Researcher: The target is prefoldin subunit 1 from Pentapetalae: MADEANRTAFLELQGRMIETTSKFKQVQNQIRTKEGEKKRAFLTLEELRQVPDDTNTYKSIGRTFVLEPKSVLMSEQEQKLKDSETAISSLQTSKEYLEKHMSEVENNLRELLQQDPALARQIMSMSVM

The starting minibinder is: SIKEKLIKFLKKLLSKKKIAVIFKGYEDMTDEEFLEFAIRMLKALGLSEEDIEELKKFFEEIQ

In silico complex, binder last:
């Protein structure tokens, strides 16, 4: 009875660690994606600054292209830069929360195994990695 | 990538006519589909058949 309850608690905590680790990886990937979007917007802005004001500017989207003033193109890229920065900041806050949660789960696992040395020996003997 | 090399070449051709194009949404296209789009765009923007042929030769070189 006590061994079964502790074994169940261990499996629950292990499941929470796996889930939290998966979410952490998702947030890291979203940060990398947003950093790429930010860099592309910055580079596009640098390119647009070099375009003479008497140049006809177009935006190509897929198989279409439309005339769009340089100032509008730059404003769009400036907004993308700001939105990317805001998204990265928000994702970094989420990442910090997930790191704290992972630490909490790790501590709960440590406490459980300290309370039940037989369970700890069972898990160590399994060598499951 | 092939498309990114094509875009650099296209920007050179277009600058001769005082045209600048910001390219987006092309990554789902095959390289051949993008070349076809580029040829139509150059024709619509008034570039010469010589310019279009230069683009085609460049595409063959970078494959």

Modeller: All structures and binding effects here are predictions from computer models, not measurements.

Researcher: The first step is p.Phe37Asp, in the binder's second helix. What happens?

Modeller: It is predicted to be deleterious. Phe37 rests against the target's Ser60, Arg63, Thr64 and Phe65, and with aspartate the complex cannot be modelled reliably. A short, charged side chain probably cannot cover the surface that the ring does. The starting design remains the parent.

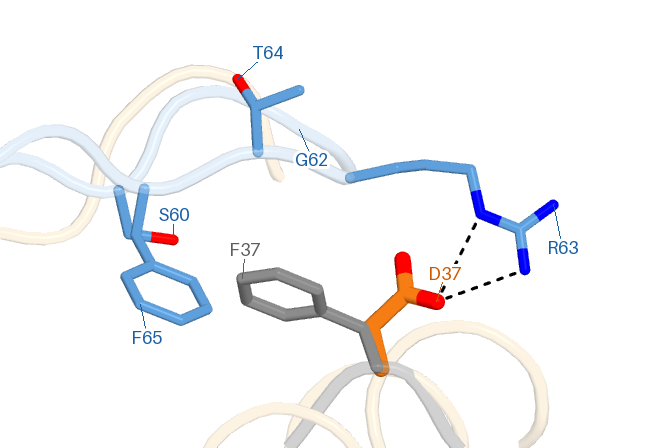
p.Phe37Asp near target Ser60, Arg63, Thr64 and Phe65, with the old side chain in gray, the new one in orange and target residues in blue. In every panel, a dashed line is a polar contact in that particular model; the description keeps to bonds found in a majority of the models.

Researcher: What about p.Ile22Leu/p.Met29Thr/p.Phe37Glu?

Modeller: The modelled interaction gets weaker, so the parent stays. Ile22, on the binder's strand, touches target Thr44 and Leu48, while Met29, in a loop, touches target Gly62 and Arg63. No dependable pose emerges. Putting an acid at 37 again is a plausible cause, but the three mutations cannot be separated.

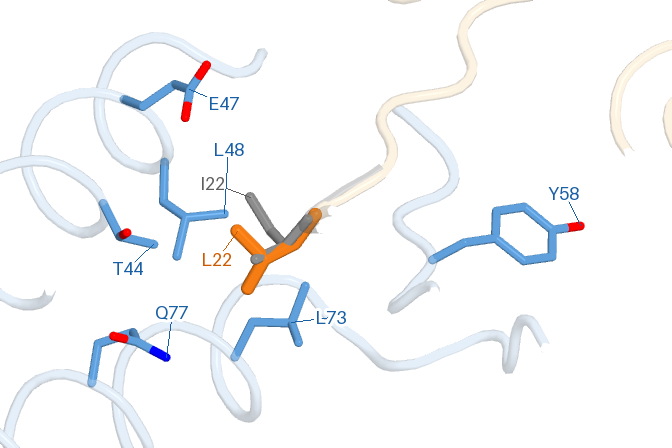
p.Ile22Leu, with target Thr44, Leu48, Tyr58 and Leu73.

Researcher: And p.Ala20Arg, on the strand?

Modeller: The prediction is deleterious, and it is dropped. Ala20 touches target Val51, and its backbone hydrogen-bonds to target Asn56 and Tyr58, pairing strand with strand. The variant has no trustworthy placement. Arginine's charge may sit poorly beside the nonpolar valine.

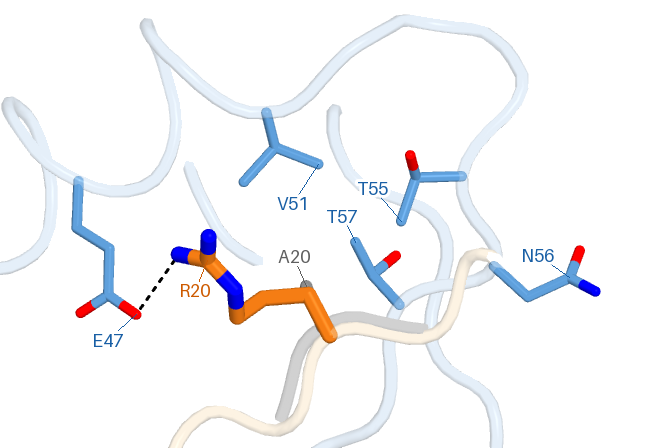
p.Ala20Arg, with target Glu47, Val51 and Asn56.

Researcher: How does p.Met29Leu do, in the loop after the strand?

Modeller: The modelled interaction gets stronger, and this becomes the parent. Methionine touches target Gly62 and Arg63, whereas leucine touches only Arg63, so the contacts don't explain the gain. Leucine is less flexible and may settle against the arginine's hydrocarbon stem at less cost.

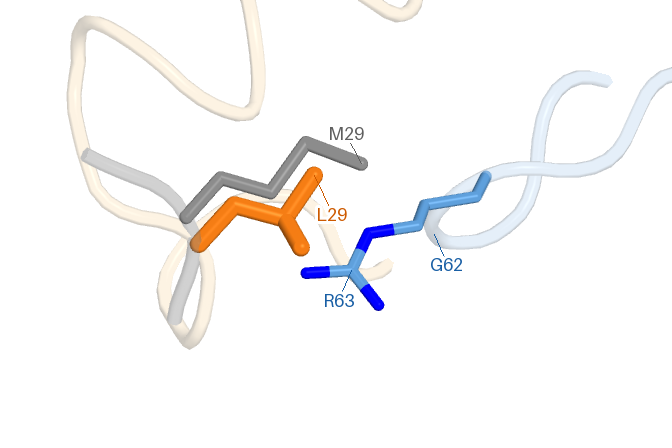
p.Met29Leu, with target Gly62 and Arg63.

Researcher: Next is p.Lys18Asn, just before the strand.

Modeller: That is predicted to be neutral and is not kept. Lysine's salt bridge to target Asp54 goes, but asparagine hydrogen-bonds to that residue's backbone and to target Thr55, which it also leans on. The backbone bond to target Asn56 survives, and binder Gly25 gains one to target Gly62. The new polar contacts seem to offset the lost charge pair.

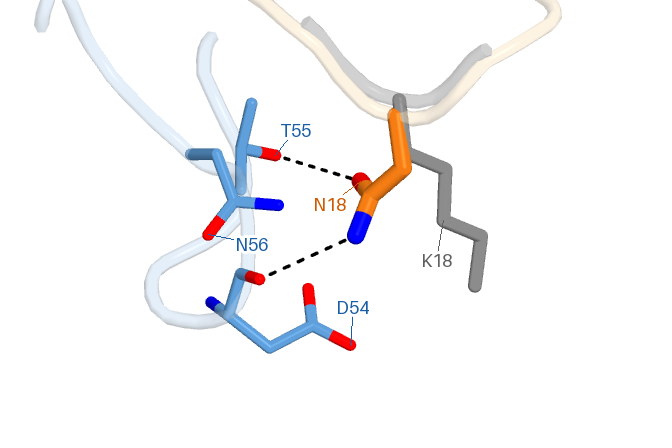
p.Lys18Asn, with target Asp54, Thr55 and Asn56.

Researcher: What comes of p.Ile19Thr/p.Phe23Gln/p.Glu33Gly?

Modeller: A much weaker modelled interaction, so the parent stands. On the strand, Ile19 lies against target Tyr58 and Phe23 against target Ser60. In the second helix, Glu33 forms a salt bridge with target Arg63. The variant's position is uncertain. It gives up nonpolar surface and a charge pair, and glycine may loosen the helix, so the blame cannot be assigned.

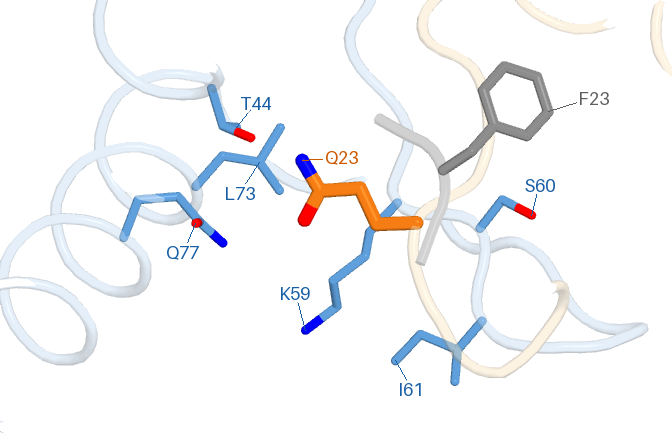
p.Phe23Gln, with the variant laid onto the earlier design's pose, near target Lys59, Ser60 and Ile61.

Researcher: And a lone mutation at 19, p.Ile19Tyr?

Modeller: It is predicted to be strongly deleterious and is discarded. Isoleucine nestles against target Tyr58, but with tyrosine the model finds no convincing arrangement. A large, rigid ring may be hard to fit there, and isoleucine's preference for strands is also lost.

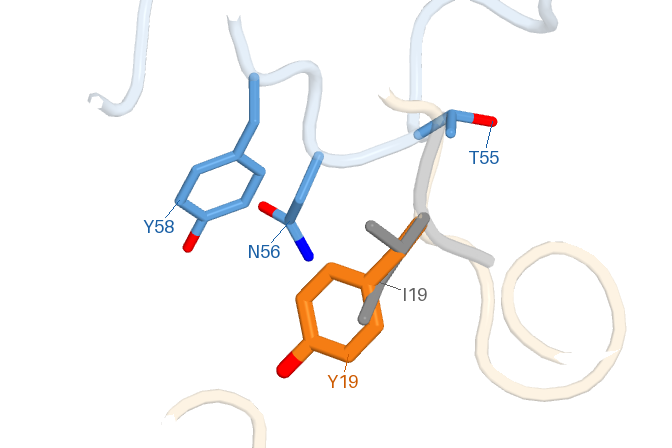
p.Ile19Tyr, with target Thr55, Asn56 and Tyr58.

Researcher: Suppose it comes in a combination, p.Ile19Tyr/p.Glu33Gln/p.Phe37Asp.

Modeller: The modelled interaction is again far weaker, and nothing carries forward. No reliable pose is found. The mutations at 19 and 37 are each unfavorable alone, so this says little about glutamine at 33, although it cannot make the salt bridge to target Arg63.

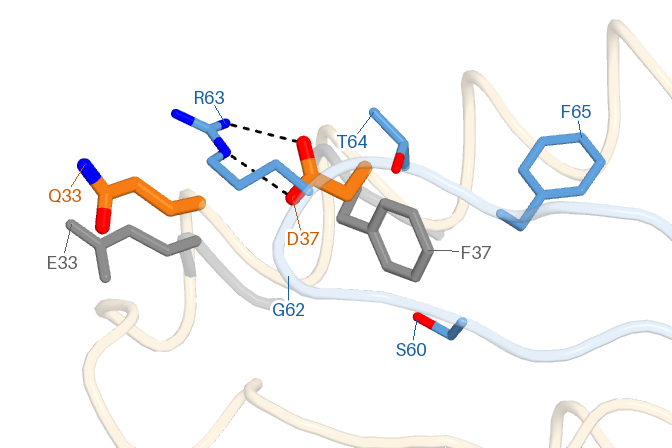
p.Phe37Asp and p.Glu33Gln, with target Ser60, Arg63, Thr64 and Phe65.

Researcher: Back at 18, what does p.Lys18Thr do?

Modeller: The predicted effect is severely deleterious, and lysine stays. Threonine cannot form the salt bridge to target Asp54, and the complex is left unresolved. Asparagine loses that bridge harmlessly, so charge alone is not the explanation. Threonine's branching near the backbone may not suit this loop, or it may miss the replacement hydrogen bonds.

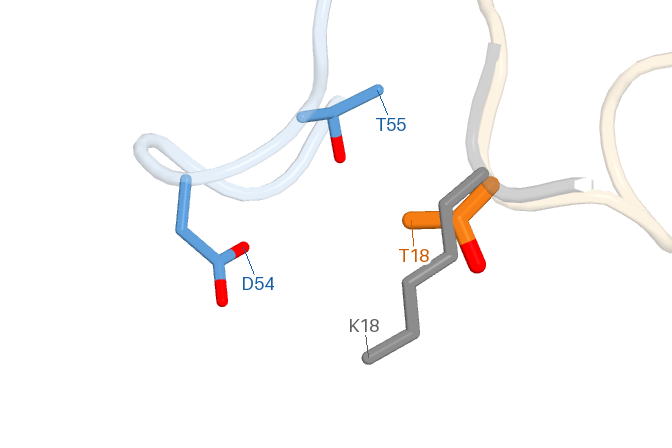
p.Lys18Thr, with target Asp54 and Thr55.

Researcher: How about p.Phe37Val?

Modeller: The modelled interaction weakens sharply, with no credible pose, so the parent keeps phenylalanine. Valine is nonpolar, but it is probably too short to span target Ser60, Arg63, Thr64 and Phe65, and it is less comfortable in a helix. Together with the aspartate result, this suggests that the site needs bulk.

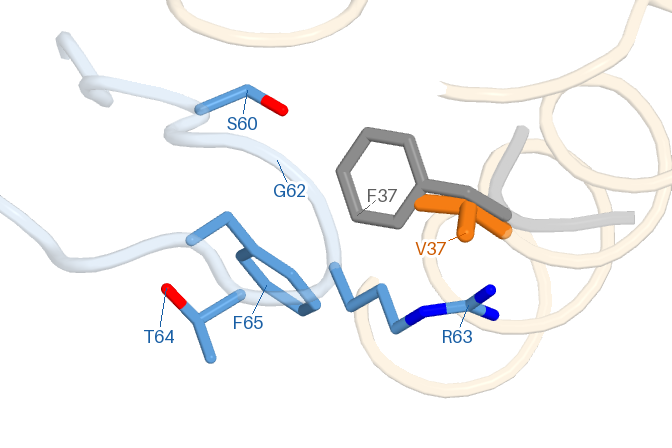
p.Phe37Val, with target Ser60, Arg63, Thr64 and Phe65.

Researcher: Then p.Ala20Ser/p.Ile22Val/p.Leu45Glu?

Modeller: This set is predicted to be highly deleterious and is set aside. Besides altering two strand residues, it replaces Leu45, which reaches from the second helix to target Tyr58 and Phe65. Burying a charge against those rings would be costly, but with three mutations and no secure placement, that is only a suspicion.

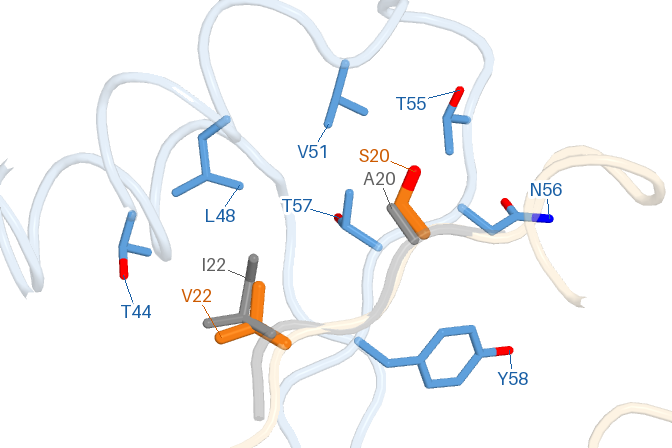
p.Ile22Val and p.Ala20Ser, with the variant laid onto the earlier design's pose, near target Thr44, Leu48 and Val51.

Researcher: What is the result for p.Lys11Asp/p.Ile19Val/p.Ala20Gly?

Modeller: Predicted binding falls steeply, and the parent is unchanged. Lys11, in the first helix, has a salt bridge with target Glu47, which aspartate could repel. The other mutations trim side chains that touch target Tyr58 and Val51, and glycine may make the strand floppy. Any of these could explain why the model cannot place the binder with confidence.

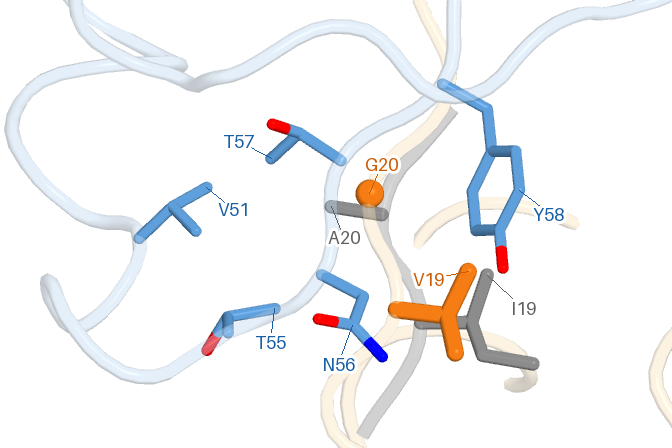
p.Ala20Gly and p.Ile19Val, with target Val51, Asn56 and Tyr58.

Researcher: And p.Ile19Gln/p.Val21Met/p.Met41Ile?

Modeller: Together they are predicted to be neutral, so they are not adopted. Gln19 still lies against target Tyr58 and adds a hydrogen bond to it. Met21 extends valine's contact with Tyr58 to target Ser60 and Phe65. In the second helix, Ile41 keeps touching Phe65, though Ala44 no longer does. Binder Gly25 gains its backbone bond to target Gly62. Position 19 can therefore be polar, at least in this company.

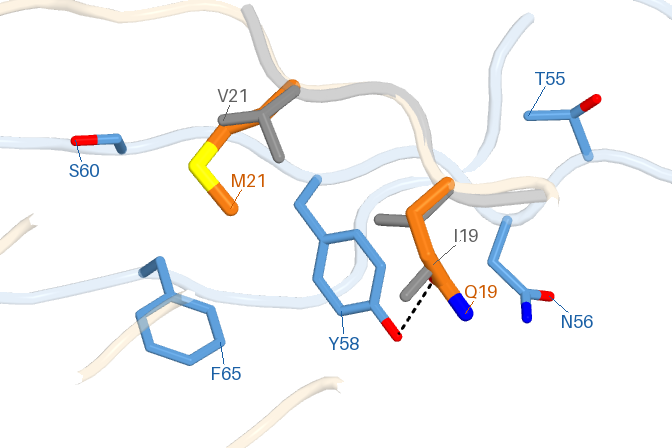
p.Val21Met and p.Ile19Gln, with target Tyr58, Ser60 and Phe65.

Researcher: At the end of the strand, what about p.Lys24Glu?

Modeller: It is predicted to be beneficial and gives the new parent. Lysine hydrogen-bonds to target Thr44, whereas glutamate hydrogen-bonds to target Gln77 and forms a salt bridge with target Lys80. The backbone bonds to target Ser60 and Gly62 persist. Lys24 lies near Lys80 in the starting design, so turning repulsion into attraction is the likely reason. Gly25's bond to Gly62 appears too, but it also does in neutral steps.

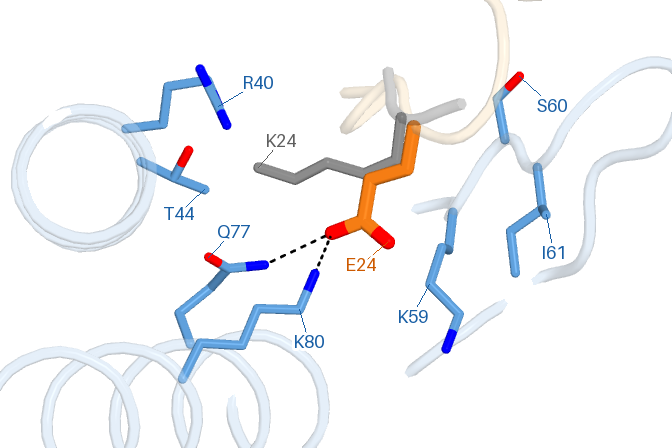
p.Lys24Glu, with target Thr44, Ser60, Gln77 and Lys80.

Researcher: How does p.Lys18Asn behave on this parent?

Modeller: The modelled interaction is essentially unchanged, and Lys18 is retained. Asparagine once more trades the salt bridge with target Asp54 for hydrogen bonds to its backbone and to target Thr55. The exchange looks even on both parents.

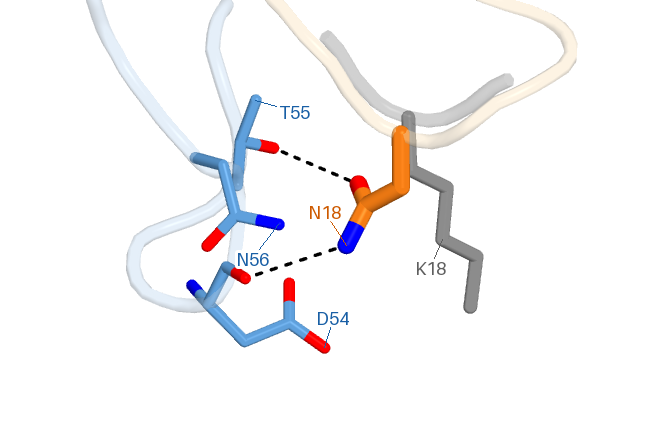
p.Lys18Asn, with target Asp54, Thr55 and Asn56.

Researcher: And p.Gly25Tyr, in the loop after the strand?

Modeller: Neutral is the prediction, so glycine stays. Tyrosine gains contact with target Ile61, but the backbone hydrogen bond to target Gly62 disappears. The added packing and the lost bond appear to cancel.

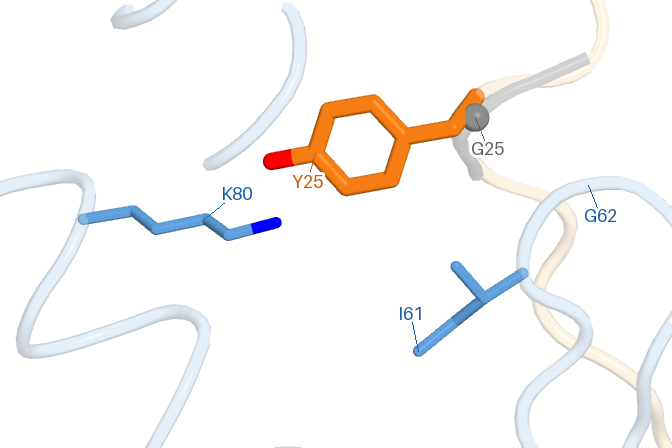
p.Gly25Tyr, with target Ile61, Gly62 and Lys80.

Researcher: What happens with p.Ala20Tyr/p.Ile22Val/p.Arg40Tyr?

Modeller: The modelled interaction strengthens, and all three are kept. Where alanine's side chain touches only target Val51, Tyr20 also covers target Glu47, Leu48 and Thr57 and hydrogen-bonds to Glu47. Size alone is thus unlikely to be arginine's problem at 20. Val22 keeps target Thr44 and swaps Leu48 for Leu73, perhaps leaving room for the ring. Both positions keep their backbone pairing, while binder Lys11 stops packing against Glu47 but retains its salt bridge.

In the second helix, binder Arg40 only grazes the like-charged target Arg63, whereas Tyr40 lies against target Phe65. No single mutation can be given the credit.

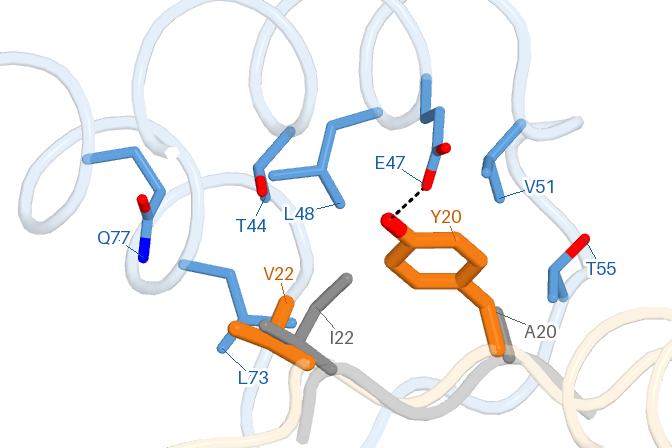
p.Ala20Tyr and p.Ile22Val, with target Thr44, Glu47, Leu48, Val51 and Leu73.

Researcher: Which design is best overall?

Modeller: The one carrying p.Ala20Tyr/p.Ile22Val/p.Lys24Glu/p.Met29Leu/p.Arg40Tyr, which has a confidently modelled interface and is predicted to bind far better than the start: SIKEKLIKFLKKLLSKKKIYVVFEGYEDLTDEEFLEFAIYMLKALGLSEEDIEELKKFFEEIQ

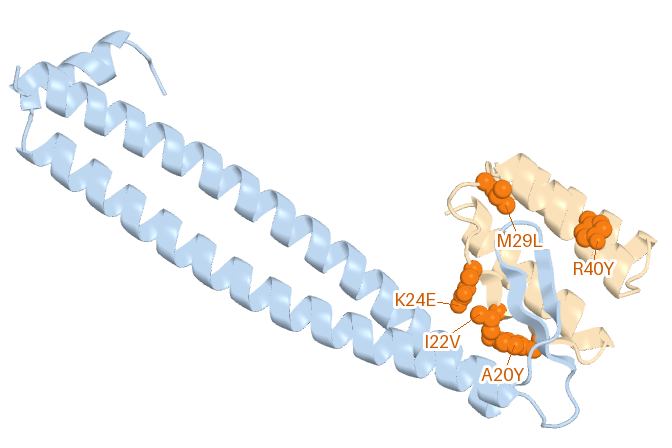
The whole final complex, with the target in pale blue, the binder in pale orange and the side chains that differ from the start as orange spheres.

Researcher: So what does this target want from a binder?

Modeller: The predictions favor a strand whose backbone pairs with target Asn56, Tyr58, Ser60 and Gly62, with side chains packed on both faces. Toward the target's helices, they favor tyrosine at binder position 20 with valine at 22, a pair seen to help only alongside Tyr40. Over target Tyr58 and Phe65, they favor a largely nonpolar cover from binder Ile19, Val21, Phe37, Tyr40, Met41 and Leu45, with Leu29 against target Arg63.

Around the edges, the best model matches charges, with binder Glu24 facing target Lys80, Lys11 facing target Glu47, and Glu4 facing target Arg40. Binder position 18, beside target Asp54, takes lysine or asparagine.

The predictions argue against small or acidic residues at 37, threonine at 18, tyrosine at 19 and arginine at 20. Acids at 11 and 45 and glycines at 20 and 33 also look risky, though they appear only in combinations.